How does a small protein grip a surface that mixes oily side chains with hydrogen-bonding groups? It has to cover the first without stranding the second away from water. Our site poses that problem across helix, strands and loops, and it belongs to a Paenibacillus protein containing a cell wall elongation regulator TseB-like domain.

Here is the target: MLRKGIWIGLFVLLTTGFLVNRFYVSVQTDYWQTNTKAVQTALASTNLGQAERVEAFHGSRSYQIIYGKDKQGSGMVVWVPIKEDKSEPAAQELHVEMTDGAVTEEAITSALLQKNPKLDIMRVNAGEYKNEYVWEVFYKDENDRHYYDYYNFRTGSYIDTFKLSLQ

And here is our first template, a 65-residue minibinder: SKEIYYFLFIFLYNFFKPILKIMKKINKKIYKILKKIFAKIMLKIIEEGGISQYLTRQNVKFLDD

Predicted starting complex, target first:
């Protein structure tokens, strides 16, 4: 009885591990294909000349966010929607911001650190919040409390703060 | 790319949520212990994985009850 329970437990563990690994590989394959398609769509539908970095963003809507340069060499960020049916987004569904016309990451982080120099700014990324295109800033205070700040991507105007409550 | 952490976040959330809901009804002492362990693991994934506020908010809602 006890030996059979141990073998059944091992079988469940190994089967679970195998299924998790198969799902992980499937997700990574789909991500690479979606990444490539997003870059191709942006190259065809915008003035994007070179994709330098692609980051998925999973908010209320999912995007492949492409950081790169336009055909003139100016910095550029493109939000490419990831549709639930995996169809290619139309050109008008893409959003483009030029980094020359946008607030810098450094300006946002410097202003935040001026208010509280003890903050640990852990991450800054482009994203979407309440149907706005934003800088999302994830940071920690001296008491290990975690926060998300949102600023309009172009203007740097403060939108909102979400305090993470996992305590 | 941090998609590994996104996958892990989704998996652990879906795996632990029903367990925590059941344990909240059966034994509140064990529920509180499991909730603490789960919160620590998820916070680490959020920190390392670049998990958006939207995904974190779905998780935090059920833990704050």
């Amino acid at each position: 009885m006890l030996r059979k329970g141990i073998w059944i437990g091992l079988f469940v563990l190994l089967t679970t591990g195998f299924l998790v690994n198969r799902f992980y590989v499937s997700v990574q394959t789909d991500y690479w294909q979606t990444n490539t398609k997003a870059v191709q769509t942006a190259l065809a539908s915008t003035n994007l000349g070179q994709a330098e970095r692609v980051e998925a963003f999973h908010g209320s809507r999912s995007y492949q966010i492409i950081y790169g340069k336009d055909k003139q060499g100016s910095g550029m960020v493109v939000w490419v929607p990831i549709k639930e049916d995996k169809s290619e987004p139309a050109a008008q569904e893409l959003h483009v911001e030029m980094t020359d016309g946008a607030v810098t990451e450094e300006a946002i982080t410097s202003a935040l650190l001026q208010k509280n120099p003890k903050l640990d700014i852990m991450r800054v990324n482009a994203g979407e919040y309440k149907n706005e295109y934003v800088w999302e800033v994830f940071y920690k205070d001296e008491n290990d409390r975690h926060y998300y700040d949102y600023y309009n991507f172009r203007t740097g105007s403060y939108i909102d703060t979400f305090k993470l409550s996992l305590q | 790319s941090k998609e590994i952490y996104y996958f892990l976040f989704i998996f652990l959330y879906n795996f632990f949520k029903p367990i925590l809901k059941i344990m909240k009804k059966i034994n509140k002492k064990i529920y509180k212990i499991l909730k603490k362990i789960f919160a620590k693991i998820m916070l680490k994934i959020i920190e390392e994985g670049g998990i958006s506020q939207y995904l974190t908010r779905q998780n935090v809602k059920f833990l704050d009850d």

Every structure and binding effect I describe is computed, not measured. We compare each variant with the template, the best design so far.

## Ser1Ile and Ile51Lys

Binding after Ser1Ile and Ile51Lys is predicted to be weaker. In the template, Ser1 only grazes the target's Tyr31, while Ile51, in a loop, hydrogen-bonds through its backbone to target Tyr148. The variant cannot be placed reliably, so contacts cannot tell us which mutation matters.

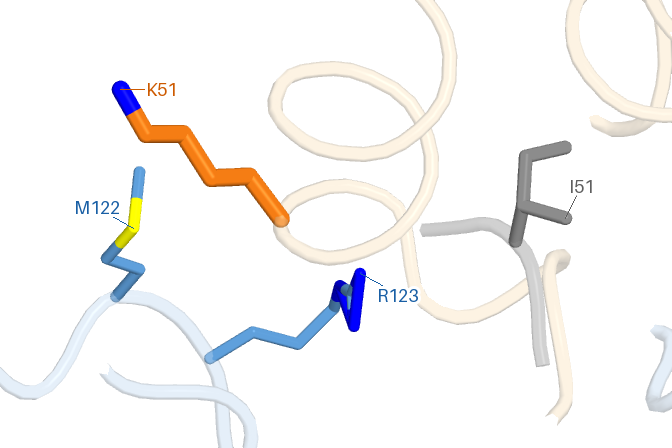
Ile51Lys overlaid on the template's pose near target Met122 and Arg123, with the old side chain gray, the new one orange and target residues blue. In every panel, a dashed line is a polar contact in that particular model; only those that persist from model to model count as bonds in the text.

## Leu55Phe

Next comes Leu55Phe, probably indistinguishable from the template in predicted binding. Leucine in helix 3 rests against target His58; the larger ring hardly reaches it, and the binder's Thr56 stops packing against target Tyr148. We keep leucine.

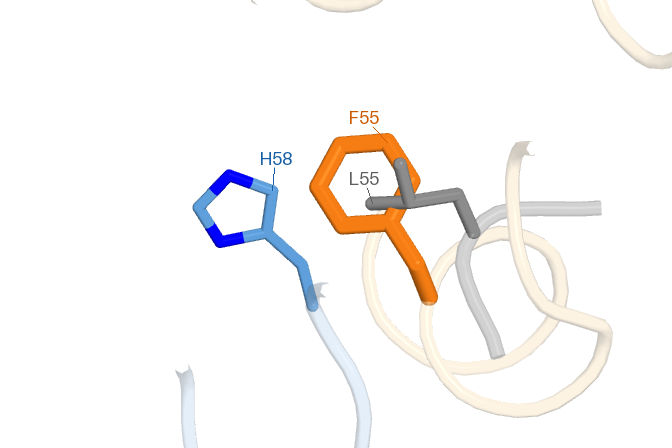
Leu55Phe beside target His58.

## Ala39Leu

If we build in Ala39Leu, the target is expected to find a looser partner. This helix 2 alanine sits against target Leu166. Leucine may crowd that spot, but without a dependable model of the complex, that remains a guess.

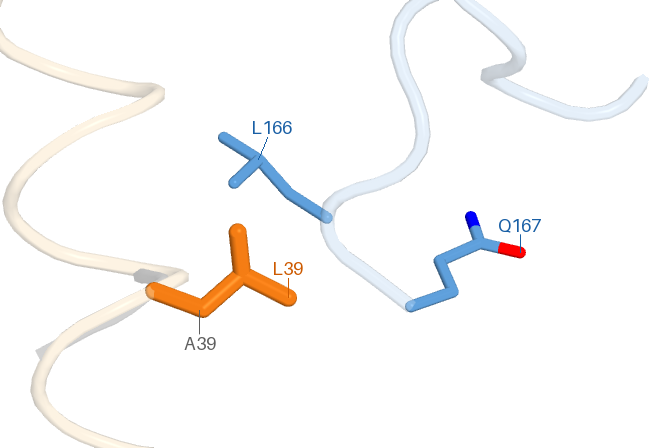
Ala39Leu overlaid on the template's pose near target Leu166 and Gln167.

## Thr56Ala

Now Thr56Ala. Predicted affinity: greatly improved. Threonine in helix 3 packs against target Tyr148 and Leu164 and hydrogen-bonds to that tyrosine. Alanine gives up the bond but keeps both packing contacts, and the binder's Glu47 gains a backbone hydrogen bond to target Arg123.

Why might losing a hydrogen bond help? A hydroxyl must shed water to enter an interface, and its new bond may not repay that cost. A smaller side chain may also seat better. This becomes our template.

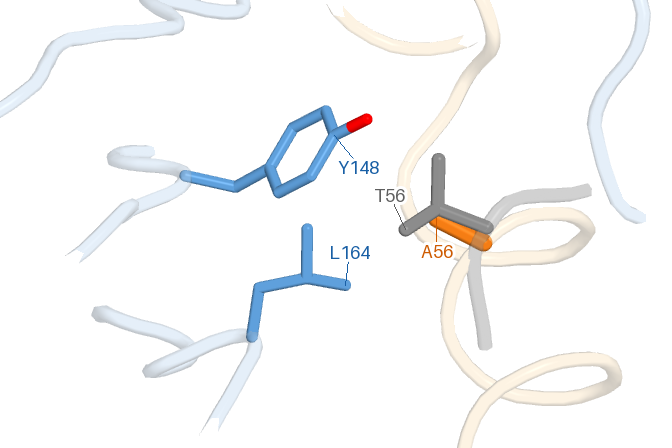
Thr56Ala with target Tyr148 and Leu164.

## Ile4Leu and Tyr6Ser

Modelled binding after Ile4Leu and Tyr6Ser is much weaker. In helix 1, Ile4 covers target Tyr24 and Val27, and Tyr6 lies against target His58. Leucine merely brushes Tyr24, serine finds no lasting partner, and the binder's Glu3 also lets go of His58. New contacts, including a salt bridge from binder Lys2 to target Glu55, apparently cannot compensate.

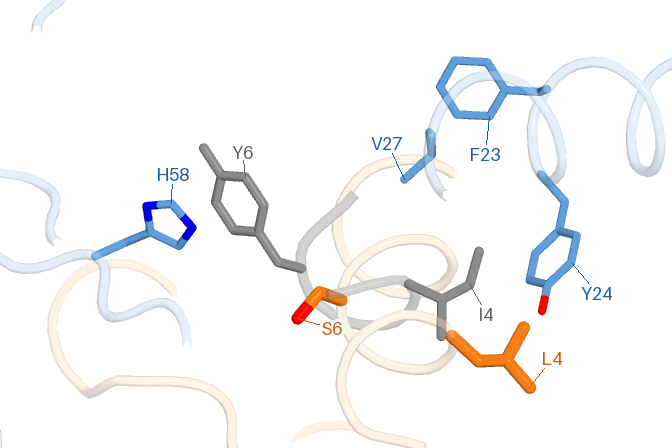
Ile4Leu and Tyr6Ser with target Phe23, Tyr24, Val27 and His58.

## Glu47Asp and Val60Ser

Consider Glu47Asp with Val60Ser, probably level with the template in computed affinity. In helix 2, the shorter acid retains target Met122, Arg123 and His146 but loses Phe138. In helix 3, serine trades valine's packing against target Leu164 for a hydrogen bond to the target's Ser165 backbone. Neither mutation is kept.

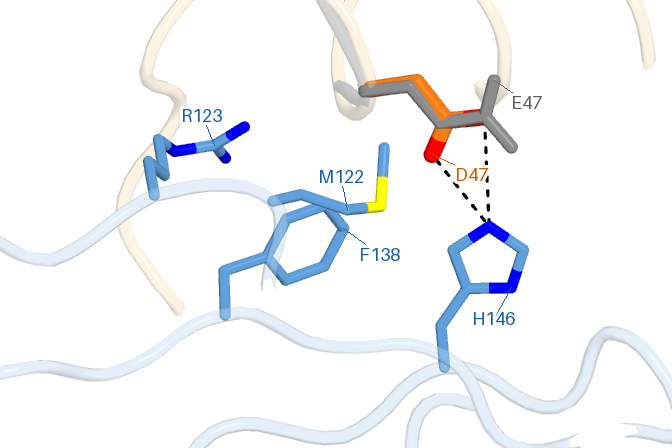
Glu47Asp with target Met122, Arg123, Phe138 and His146.

## Glu3Tyr

If Glu3Tyr goes in, the target meets what is predicted to be a looser partner. Glutamate in helix 1 touches target Tyr31 and hydrogen-bonds to target His58. Tyrosine keeps Tyr31 but bonds to target Asp30 instead, which suggests that the histidine is the more valuable attachment.

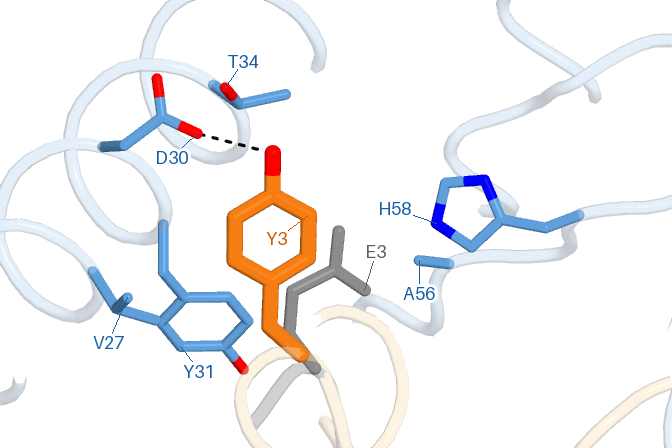
Glu3Tyr with target Asp30, Tyr31 and His58.

## Gln53Pro

Take Gln53Pro. Predicted affinity: sharply worsened. Gln53, at the start of helix 3, packs against target Tyr148, Tyr150 and Phe162, and its backbone bonds to target Glu136. Proline loses that bond and the Tyr150 contact, while the binder's neighbouring Ser52 and Tyr54 lose packing too. Proline has no backbone amide hydrogen to donate, a plausible cause.

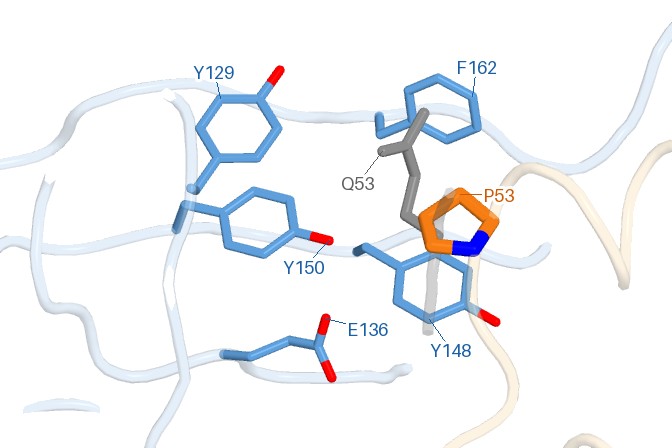
Gln53Pro with target Glu136, Tyr148, Tyr150 and Phe162.

## Phe7Met and Tyr54Asn

Binding after Phe7Met and Tyr54Asn is computed to be weaker. Methionine fails to hold the phenylalanine's contacts with target Phe23 and Val27. Tyr54 lies across the target's Gly59 and Ser60 loop; asparagine bonds to the Gly59 backbone but leaves Ser60. The binder's backbone bonds from Glu47 and Gln53 also disappear. We cannot apportion the loss between the mutations.

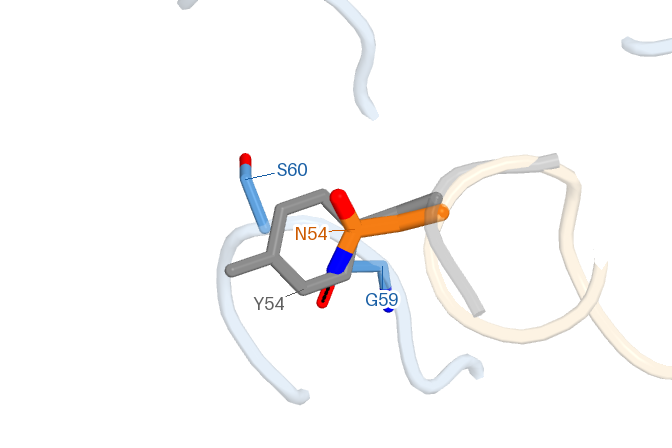
Tyr54Asn with target Gly59 and Ser60.

## Ile46Leu and Glu47Tyr

Here are Ile46Leu and Glu47Tyr, probably far looser than the template by prediction. Both original helix 2 residues pack against target Phe138 and make backbone bonds to target Arg123, and Glu47 also bonds to target His146. Reshaping this pair may spoil a close fit, but the variant yields no trustworthy arrangement to inspect.

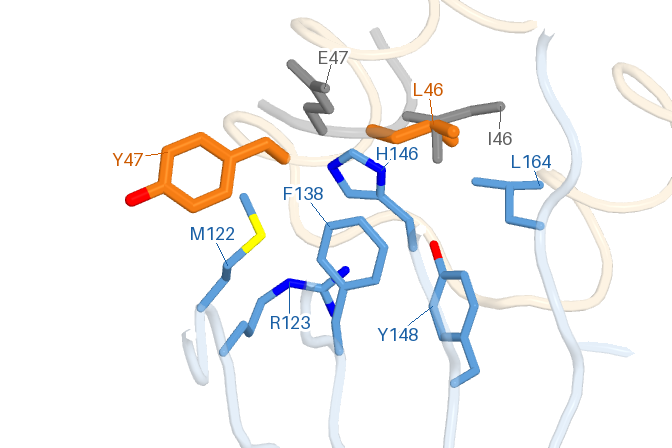
Ile46Leu and Glu47Tyr with target Arg123, Phe138, His146 and Leu164.

## Phe7Lys and Gln53Gly

If we introduce Phe7Lys and Gln53Gly, the target is expected to find a tighter partner. Lysine still packs against target Phe23 and Val27, presumably through its hydrocarbon stem. Glycine gives up glutamine's contacts with the aromatic rings but, unlike proline, preserves the backbone bond to target Glu136. The binder's Glu3, Leu55 and Val60 also gain packing.

Perhaps the backbone matters more than the side chain at position 53, although neither mutation is tested alone. Both enter the template.

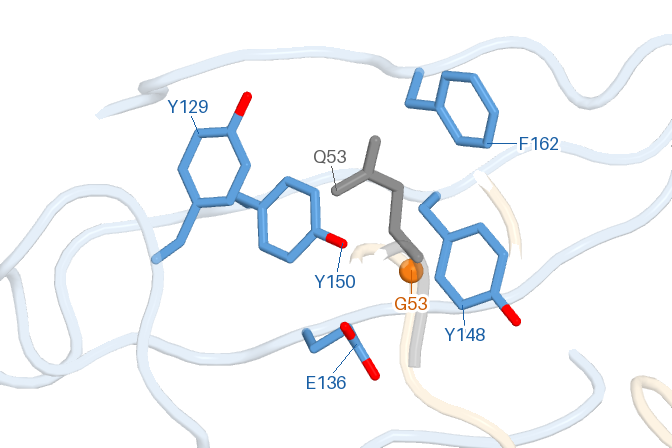
Gln53Gly with target Glu136, Tyr148, Tyr150 and Phe162.

## Lys7Tyr

On to Lys7Tyr. Computed affinity: maintained. Tyrosine keeps target Val27, loses Phe23 and adds a hydrogen bond to target Asp30, while the binder's Glu3 slips off Val27. The exchange seems to balance, and lysine stays.

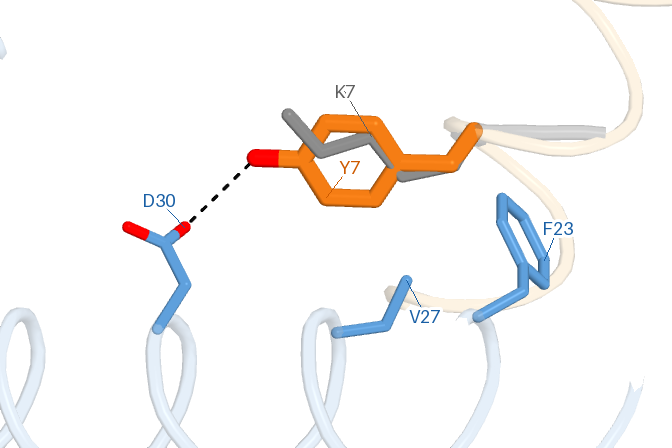
Lys7Tyr with target Phe23, Val27 and Asp30.

## Arg57Tyr

Predicted binding after Arg57Tyr is about the same. Either side chain reaches from helix 3 to target Phe162. The binder's Gly53 gains a backbone bond to target Tyr150, but its Val60 leaves Phe162. We retain arginine.

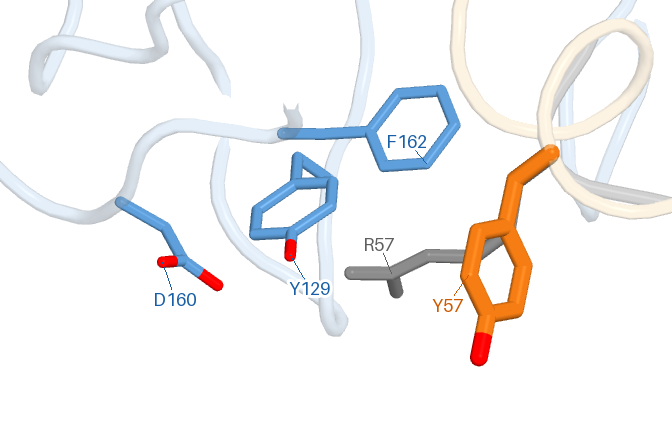
Arg57Tyr with target Tyr129, Asp160 and Phe162.

## Glu3Tyr and Tyr6Arg

Look at Glu3Tyr with Tyr6Arg, probably looser than the template as modelled. Arginine preserves packing against target His58 and adds a salt bridge to target Glu55 and a bond to the target's Ala56 backbone. Yet Tyr3 again abandons His58 for target Asp30, and the binder's Glu47 loses target Phe138. Extra polar contacts need not add up to a better interface.

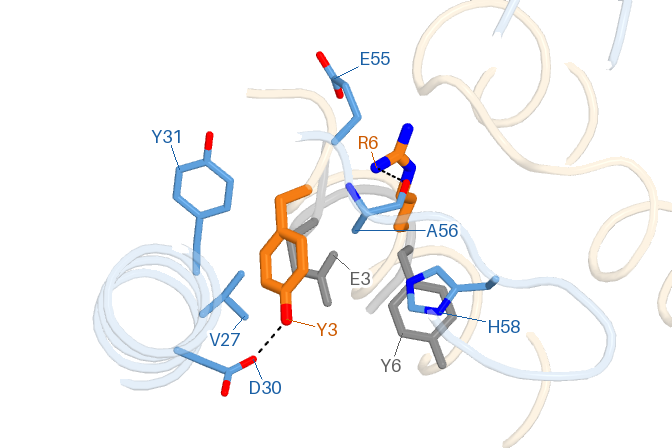
Glu3Tyr and Tyr6Arg with target Asp30, Glu55, Ala56 and His58.

## Ile4Val

If we make Ile4Val, the target is predicted to find an essentially unchanged partner. Valine, also branched next to the backbone, holds target Tyr24 and Val27. Losing target Gln28, along with the binder's Ser1 contact with target Tyr31, seems to cost little. Isoleucine stays.

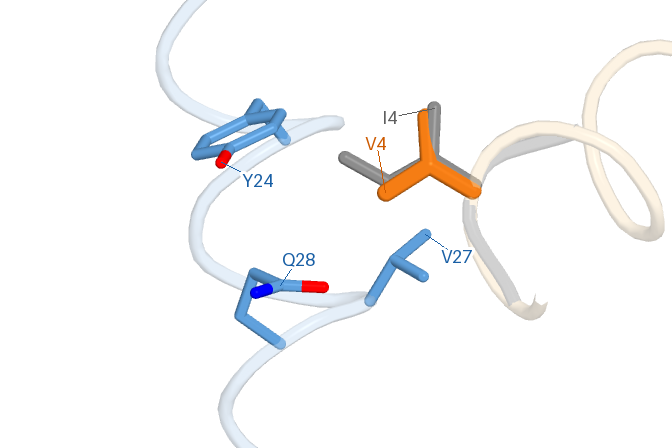
Ile4Val with target Tyr24, Val27 and Gln28.

## Arg57Phe

Now Arg57Phe. Modelled affinity: maintained. Like arginine and tyrosine, phenylalanine lies against target Phe162, with contacts gained and lost elsewhere. The charge here appears dispensable, but removing it offers no clear benefit, so the template stands.

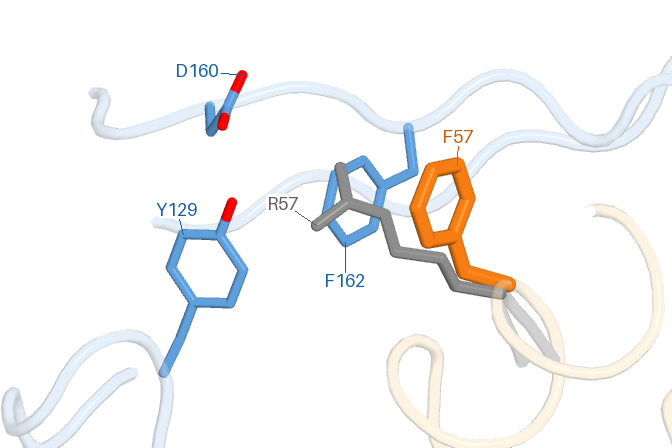
Arg57Phe with target Tyr129, Asp160 and Phe162.

## Asn59Val and Val60Gln

Binding after Asn59Val and Val60Gln is predicted to be stronger. In helix 3, Asn59 has no persistent partner, whereas valine meets target Leu166. Gln60 keeps target Phe162 and exchanges Leu164 for Ser165, bonding to its backbone. The binder's Lys35 bonds to the target's Gln167 backbone, and its Ala39 picks up Leu166 as its Leu43 lets go.

This mix of nonpolar packing and backbone bonds plausibly suits the target's terminal loop, though neither mutation can take sole credit. We keep both.

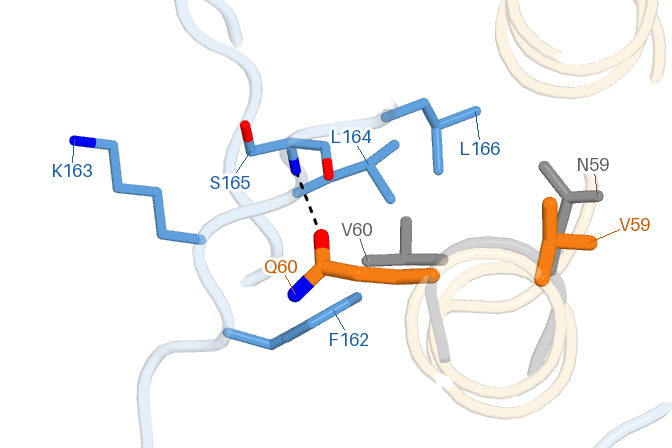
Asn59Val and Val60Gln with target Phe162, Leu164, Ser165 and Leu166.

## What this target wants

Our best design carries Phe7Lys, Gln53Gly, Thr56Ala, Asn59Val and Val60Gln. Its predicted binding is far better than the starting design's, and its interface is modelled with confidence.

Here is its sequence: SKEIYYKLFIFLYNFFKPILKIMKKINKKIYKILKKIFAKIMLKIIEEGGISGYLARQVQKFLDD

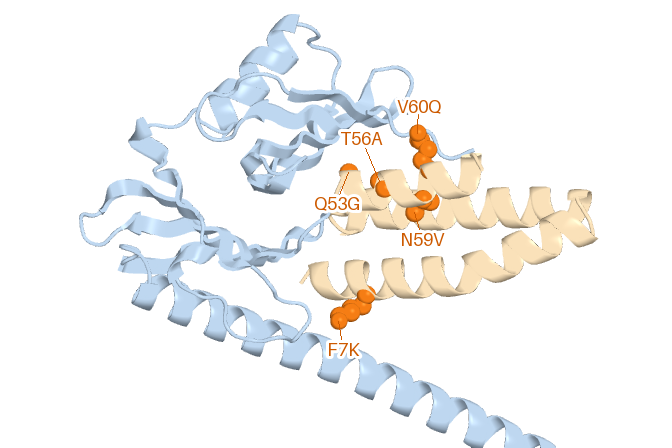
The whole final complex, with the target pale blue, the binder pale orange and side chains that differ from the start as orange spheres.

In binder helix 1, the predictions favor glutamate at 3 and tyrosine at 6 around target His58, with isoleucine or valine at 4 against target Tyr24 and Val27. Position 7 accepts lysine or tyrosine. In helix 2, they favor a small residue at 39 and keeping Ile46 beside an acid at 47, facing target Arg123, Phe138 and His146.

In helix 3, the clearest preference is for alanine over threonine at 56, against target Tyr148 and Leu164. The predictions also favor a backbone at 53 that can bond to target Glu136, retaining Tyr54, a long or aromatic side chain at 57, and valine with glutamine at 59 and 60.

They disfavor proline at 53, tyrosine at 3 and leucine at 39, as well as the paired replacements tried at 1 and 51, 4 and 6, 46 and 47, and 7 and 54.